The target is the CRISPR-associated endoribonuclease Cas2 from Acidianus.

Target sequence: MIYVVVYDITDNLVRGRVADFLRSKGLKRIQYSVFSGELSSSQLKDVESGLWMITRRKKKLDLGERLSILIFPLTNNQFDQRIFIGLGKENGGEGEEILW

Starting binder: MRLYARKITDEDGKEYYILVVQNRDENGKEATGLLIFSSEDPMNPEVFKFDAELDFDVEELKKFKSPEEYIEYFKRLAQ

A model of the two together, with the target as the first chain:
């Protein structure tokens, strides 16, 4: 199934590790902080687990910092089947808006 | 980040997944991306990149029934 990964990460080190990790899993960058590609169910679990491991190092967000990752399939219910990884609200902090 | 995602079906019955992403580019400047995934070839989306935060109206986007309408709308906003 085709998945899209969208992230918003201010920490340069974490952002770089996320991008490198997604690329290592066969996903391709298609836009700023947007990756896509085909993942099986087991590959999706690997991606989710790896992203959790990378982001767990960030314990607290300072003011103005953002850390959010959304994973969703290209299906009729794609937003409802999303996976959120991050700190703060799923819609993010200030200025982040998710519309469906 | 601002994200809009919707599936549409055009009058020919072709399905598309429309994704609009507004976030910061690699230089920290605000950017808007319009991504159009065809269900026939979803690995090769059509990508339109705008080097600005375009102020789009969600209620207008909800009315569109074709990829061309999204493309024309965002191109006009970018002028």
């Amino acid at each position: 199934m085709i998945y899209v990964v969208v992230y918003d990460i201010t920490d340069n080190l974490v952002r770089g590790r996320v991008a490198d990790f997604l690329r290592s899993k066969g996903l391709k960058r298609i836009q700023y902080s947007v990756f896509s590609g085909e993942l099986s169910s087991s590959q999706l679990k690997d991606v989710e687990s790896g992203l959790w491991m990378i982001t767990r190092r960030k314990k607290k967000l300072d003011l103005g910092e953002r850390l959010s990752i959304l994973i969703f399939p290209l299906t009729n219910n794609q937003f409802d089947q999303r996976i959120f990884i991050g700190l703060g609200k799923e819609n993010g902090g200030e200025g982040e808006e998710i519309l469906w | 980040m601002r994200l809009y995602a919707r599936k549409i079906t055009d009058e020919d019955g072709k399905e598309y997944y429309i994704l609009v992403v507004q976030n910061r580019d690699e230089n920290g400047k605000e950017a808007t991306g319009l991504l159009i995934f065809s269900s026939e070839d979803p690995m090769n989306p059509e990508v339109f990149k705008f080097d600005a935060e375009l102020d789009f109206d969600v209620e207008e986007l909800k009315k569109f029934k074709s990829p061309e309408e999204y493309i024309e709308y965002f191109k006009r906003l970018a002028q």

All structures and binding outcomes here are computed, not measured.

The first mutant carries K62R, at a binder helix position where lysine makes no steady target contact. With this mutation, the target is predicted to be held more tightly. R62 hydrogen-bonds to the backbone of target W100, probably helped by arginine's reach and spread of donors. This becomes the working design.

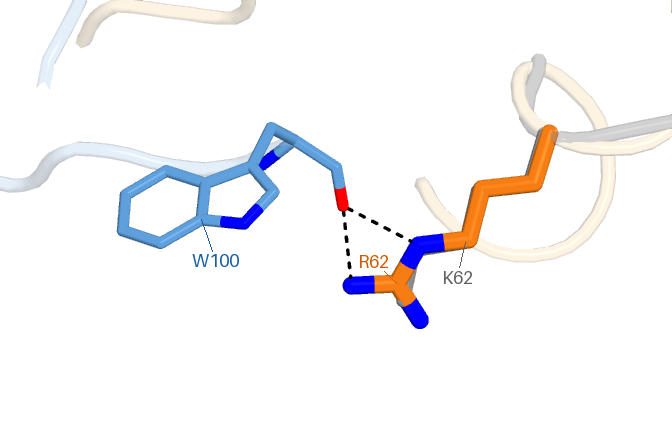
K62R beside target W100, with the old side chain gray, the new one orange and target residues blue. In every panel, a dashed line is a polar contact in that particular model; the text counts only contacts that most of the models share.

The next mutant combines L19I, P45R and R62V. Binder L19 rests on target F72, loop residue P45 lies against target I30, and R62 bonds to target W100. The prediction is a large regression from the working design. No reliable complex emerges. Valine cannot make arginine's bond, but the starting binder docks without it, so the other mutations may contribute.

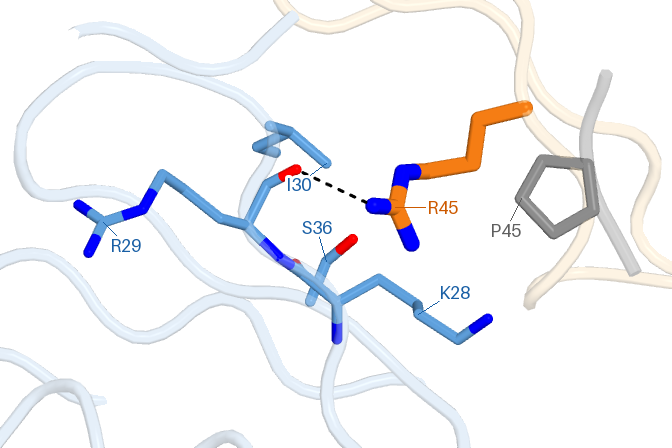
P45R with target K28, R29, I30 and S36.

Y17L, R24E, E26K and F56I are made together, replacing residues that touch target L74 and T75, R66, Y32 and L99, respectively. The predicted outcome is a decline in binding. L17 trades target T75 for F79, I56 moves to target W100, and the binder shifts, losing its M1 backbone bond and R2 salt bridge to target E97. Those losses may outweigh any relief of repulsion between binder R24 and target R66.

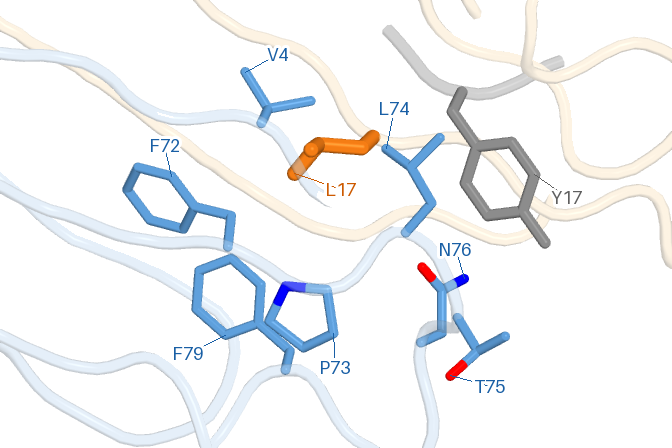
Y17L with target V4, F72, P73, L74, T75, N76 and F79.

Another mutant carries R24M, E26L, F37M and R62I. The old residues meet target R66, Y32, the I30/L74 pair and W100, in that order. Together, the mutations make for a far worse predicted binder. It finds no dependable placement. Losing both an aromatic ring and the arginine hydrogen bond is a plausible cause, though neither is isolated.

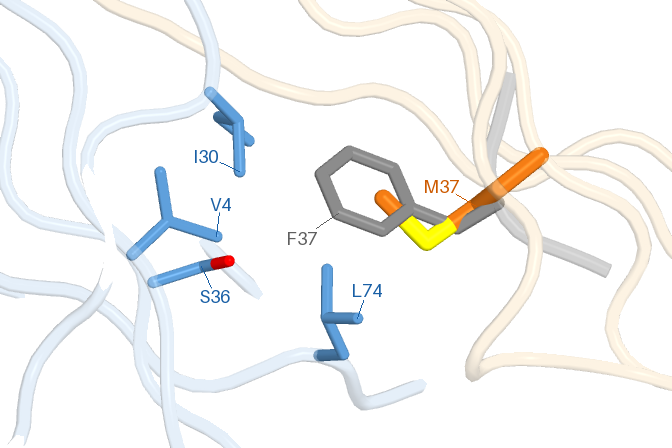
F37M, laid onto the working design's pose, with target V4, I30, S36 and L74.

L3I, Y4W, Y17A and V58K come next. On the binder's first strand, L3 touches target V6 and F79 and pairs with the backbone of E97 and L99. Binder Y4 and V58 meet target L99, Y4 also meets W100, and Y17 covers L74 and T75. Should these mutations be adopted, the expected hold is weaker. I3 loses the backbone bond to target L99, A17 only grazes L74, and the binder's R2 salt bridge and R62 bond disappear, suggesting a loosened strand pairing.

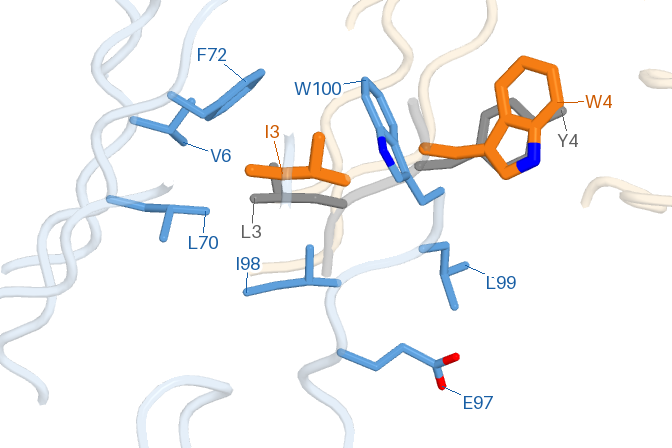
L3I and Y4W with target V6, L70, F72, E97, I98, L99 and W100.

D25I, F37I, K49E and F56Y replace binder residues lying against target Y32, the I30/L74 pair, Q31 and L99, respectively. Modelled binding falls far below that of the working design. The complex cannot be placed with confidence. Branched isoleucine may fill the ring's space poorly, but the other mutations cloud that reading.

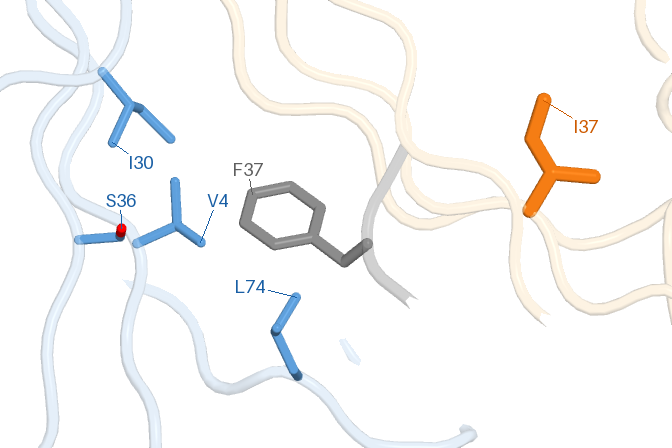
F37I, laid onto the working design's pose, with target V4, I30, S36 and L74.

A single change is made to the binder's second strand: Y17G, where tyrosine covers target L74 and T75. The predicted result is a steep decline. No trustworthy pose remains. Glycine removes the whole packing surface, and its flexibility probably unsettles the strand too.

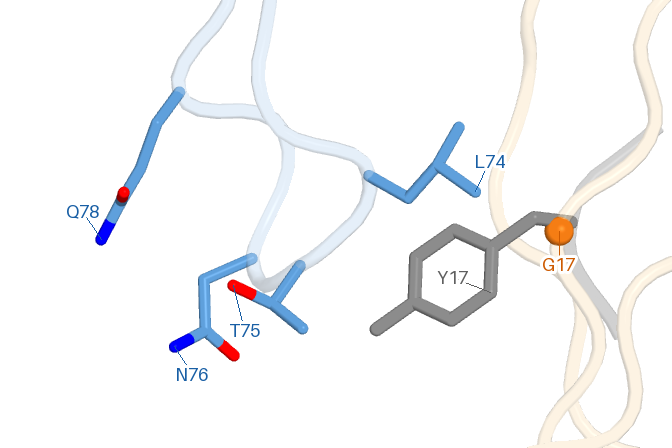
Y17G with target L74, T75, N76 and Q78.

N23W replaces a small polar residue that brushes target V6, Y7, Y32 and S33. It makes for a worse predicted binder. Tryptophan settles against target Q31 and Y32, but binder R2 leaves target L99 and binder K7 loses its hydrogen bond to target N76. The bulky ring seems to gain local contact at the expense of the wider fit.

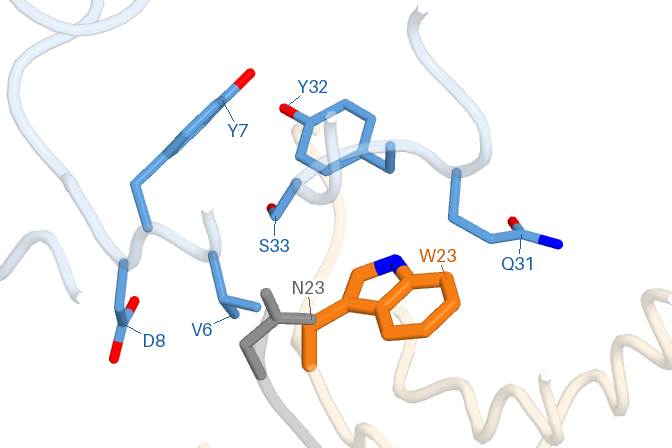
N23W with target V6, Y7, D8, Q31, Y32 and S33.

The next mutant joins R24K, L35M, F37L and M43I. Binder R24 sits by target R66, L35 by I30 and Q31, F37 by I30 and L74, and M43 by I2 and G37. With these mutations, the target is expected to be held more weakly. M35 keeps its partners, but L37 loses target I30 and I43 scarcely reaches I2. The binder shifts and gives up bonds to target E97, perhaps because this hydrophobic patch is underfilled.

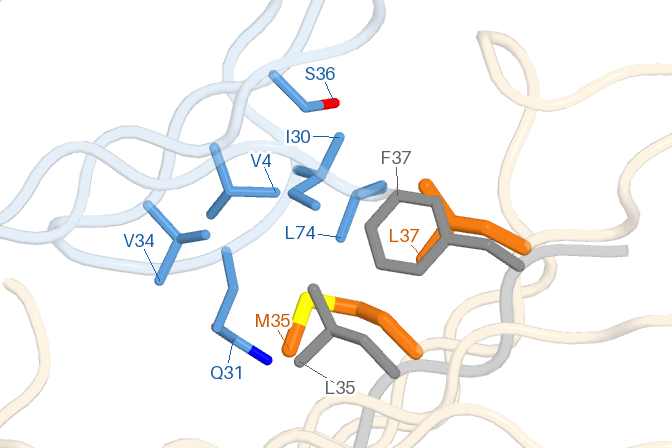
L35M and F37L with target V4, I30, Q31, V34, S36 and L74.

P42I alters a binder loop where proline rests on target I2. The prediction is a large regression. Isoleucine keeps that contact and adds target L74, so the contacts do not explain the result. Proline's rigidity may be what shapes the loop.

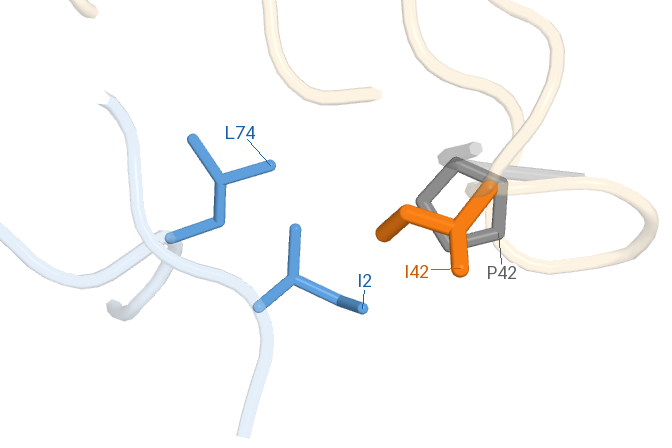
P42I with target I2 and L74.

The binder now receives L3A, K7P, R24K and L35M. L3 touches target V6 and F79, K7 hydrogen-bonds to target N76, R24 lies near the like-charged target R66, and L35 meets target I30 and Q31. The predicted outcome is a large improvement. A3 keeps the backbone bonds to target E97 and L99, P7 rests on N76, K24 is clear of R66, and M35 also reaches V34. Binder M1 gains target I98, A5 gains F72, and R6 bonds to the W100 backbone. A smaller residue at position 3 may let the strand seat closer, though no mutation is isolated, and R24K and L35M also appeared in a weaker mutant. This becomes the working design.

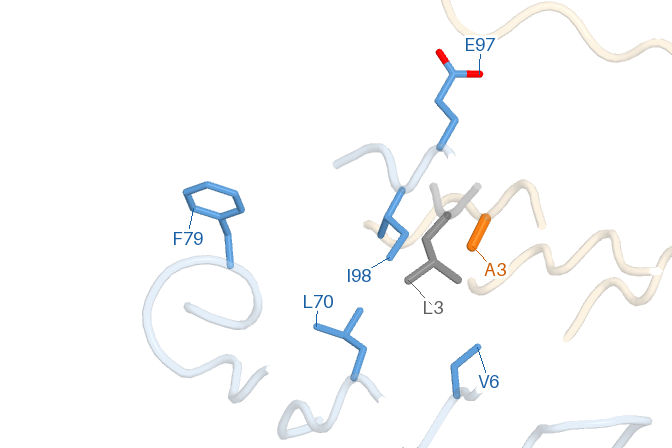
L3A with target V6, L70, F79, E97 and I98.

M1Q, R2F, D25N and T32K follow. Binder M1 nestles against target V6, D8 and I98, with backbone bonds to G95 and E97, and R2 forms a salt bridge with E97. Binder D25 and T32 only skim target Y32 and Q31. The set makes for a far worse predicted binder. No credible complex forms, plausibly because the strand's tip loses both its hydrophobic anchor and its charge pair.

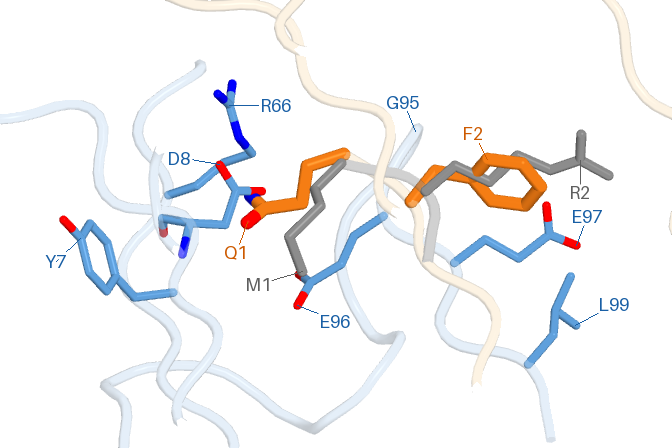
M1Q and R2F, laid onto the working design's pose, with target Y7, D8, R66, G95, E96, E97 and L99.

Another mutant combines D25E, E26Y, T32S and P45E. The first three positions lightly touch target Y32 or Q31, while P45 lies against target I30. Should these be adopted, the predicted hold is far weaker. The binder has no settled pose. As with P45R, a charge replaces proline beside a hydrophobic residue, which is suggestive, although neither mutation is tested alone.

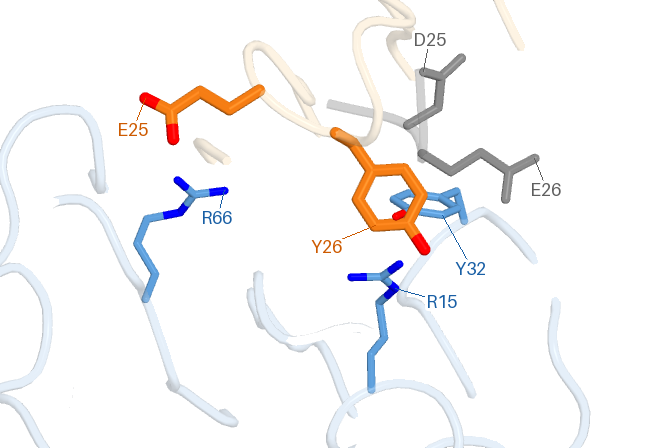
E26Y and D25E, laid onto the working design's pose, with target R15, Y32 and R66.

Y17F removes just the hydroxyl from the ring covering target L74 and T75. The prediction is a regression from the working design. F17 keeps target L74 but leaves T75 for F72 and F79, while binder M1 loses its bonds to target D8, G95 and E97. No replacement tried here preserves the T75 contact, so tyrosine's size and polar tip may together help position the binder.

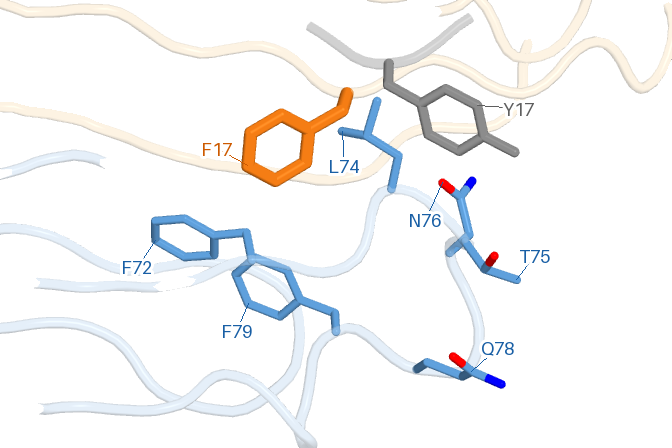
Y17F with target F72, L74, T75, N76, Q78 and F79.

R6S, P7T and V58Y are made together. Binder R6 bonds to the backbone of target W100, P7 rests on target N76, and V58 on target L99. Predicted binding declines sharply. T7 and Y58 bond to the backbone of target T75 and E97, respectively, but S6 loses W100 and binder A5 leaves target F72. The new hydrogen bonds apparently do not repay a less well seated strand.

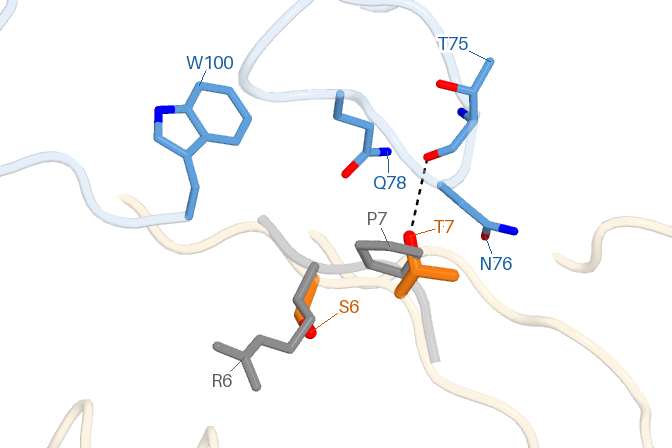
P7T and R6S with target T75, N76, Q78 and W100.

A5M, V21I and V47W each enlarge a strand residue. Binder A5 fits against target F72 and W100, V21 against V6 and V34, and V47 just reaches I30 and Q31. They make for a much worse predicted binder. No convincing arrangement is found, and crowding at one or more of these sites is a likely reason.

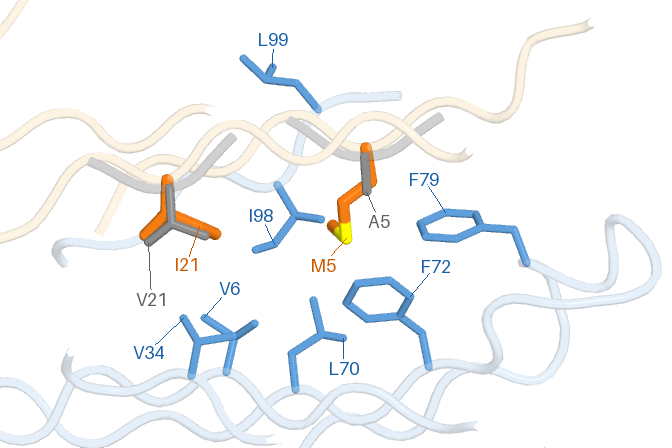
A5M and V21I with target V6, V34, L70, F72, F79, I98 and L99.

G33E adds a charged side chain to the binder's third strand, where glycine grazes target Q31. With it, the target is expected to be held far more weakly. E33 presses against Q31 and binder N23 gains contacts, but binder M1 loses target I98, and A5 and R6 lose W100. The added bulk may lever the first strand out of place.

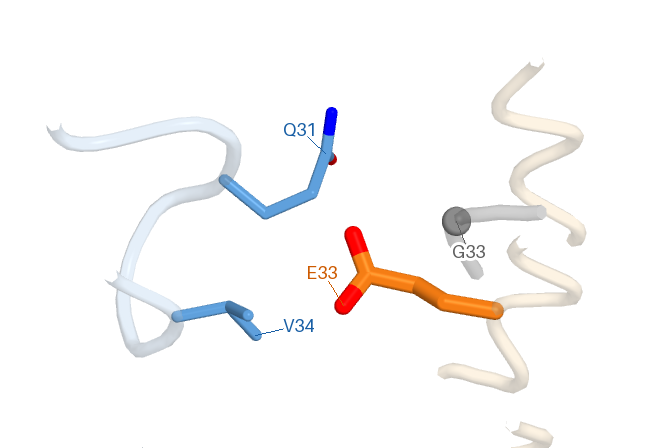
G33E with target Q31 and V34.

The next mutant carries Y4F, S39G and M43L. Binder Y4 only brushes target L99, loop residue S39 has no steady contact, and M43 lies against target I2 and G37. The prediction is an improvement on the working design. F4 now covers target L99 and W100, L43 keeps methionine's partners, and G39 stays out of contact. Better ring packing is a plausible reason, though the credit cannot be divided. These mutations are kept.

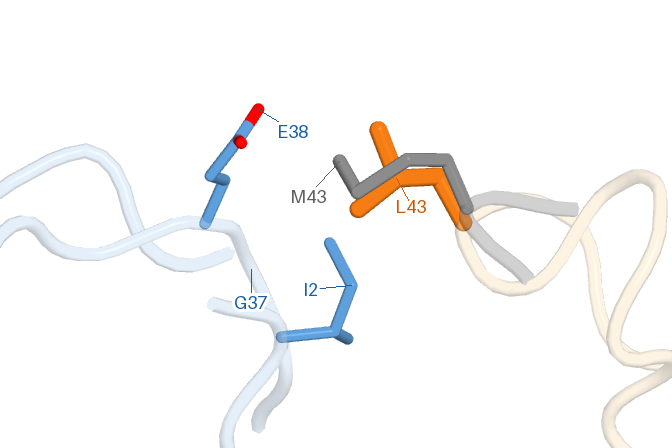
M43L with target I2, G37 and E38.

This mutant is the best overall, predicted to bind far better than the start, with a confidently modelled interface. It carries L3A, Y4F, K7P, R24K, L35M, S39G, M43L and K62R.

Final binder: MRAFARPITDEDGKEYYILVVQNKDENGKEATGLMIFSGEDPLNPEVFKFDAELDFDVEELRKFKSPEEYIEYFKRLAQ

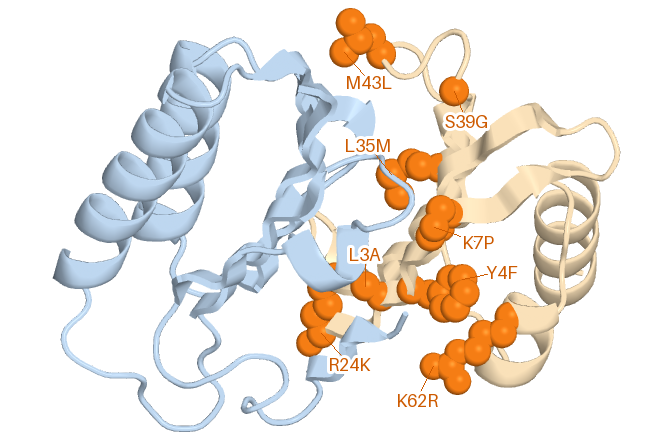
The final complex, with the target pale blue, the binder pale orange and side chains that differ from the start as orange spheres.

The predictions favor a binder whose first strand pairs backbone to backbone with target G95, E97 and L99. The best design supports this with methionine at position 1, arginine at 2 opposite target E97, small residues at 3 and 5, phenylalanine at 4 and proline at 7. Its arginines at 6 and 62 bond to the backbone of target W100.

Across the binder's sheet, the predictions favor tyrosine at 17 over target L74 and T75, and hydrophobic cover from L19, V21, M35 and F37 for target V4, V6, I30 and V34. In the loop, P42, L43 and P45 meet target I2 and I30. The clearest things to avoid are replacing binder Y17 or P42 and adding bulk at N23 or G33. Combined mutations also caution against replacing F37 or putting a charge at 45. New local contacts are generally not favored when they cost the first strand its grip.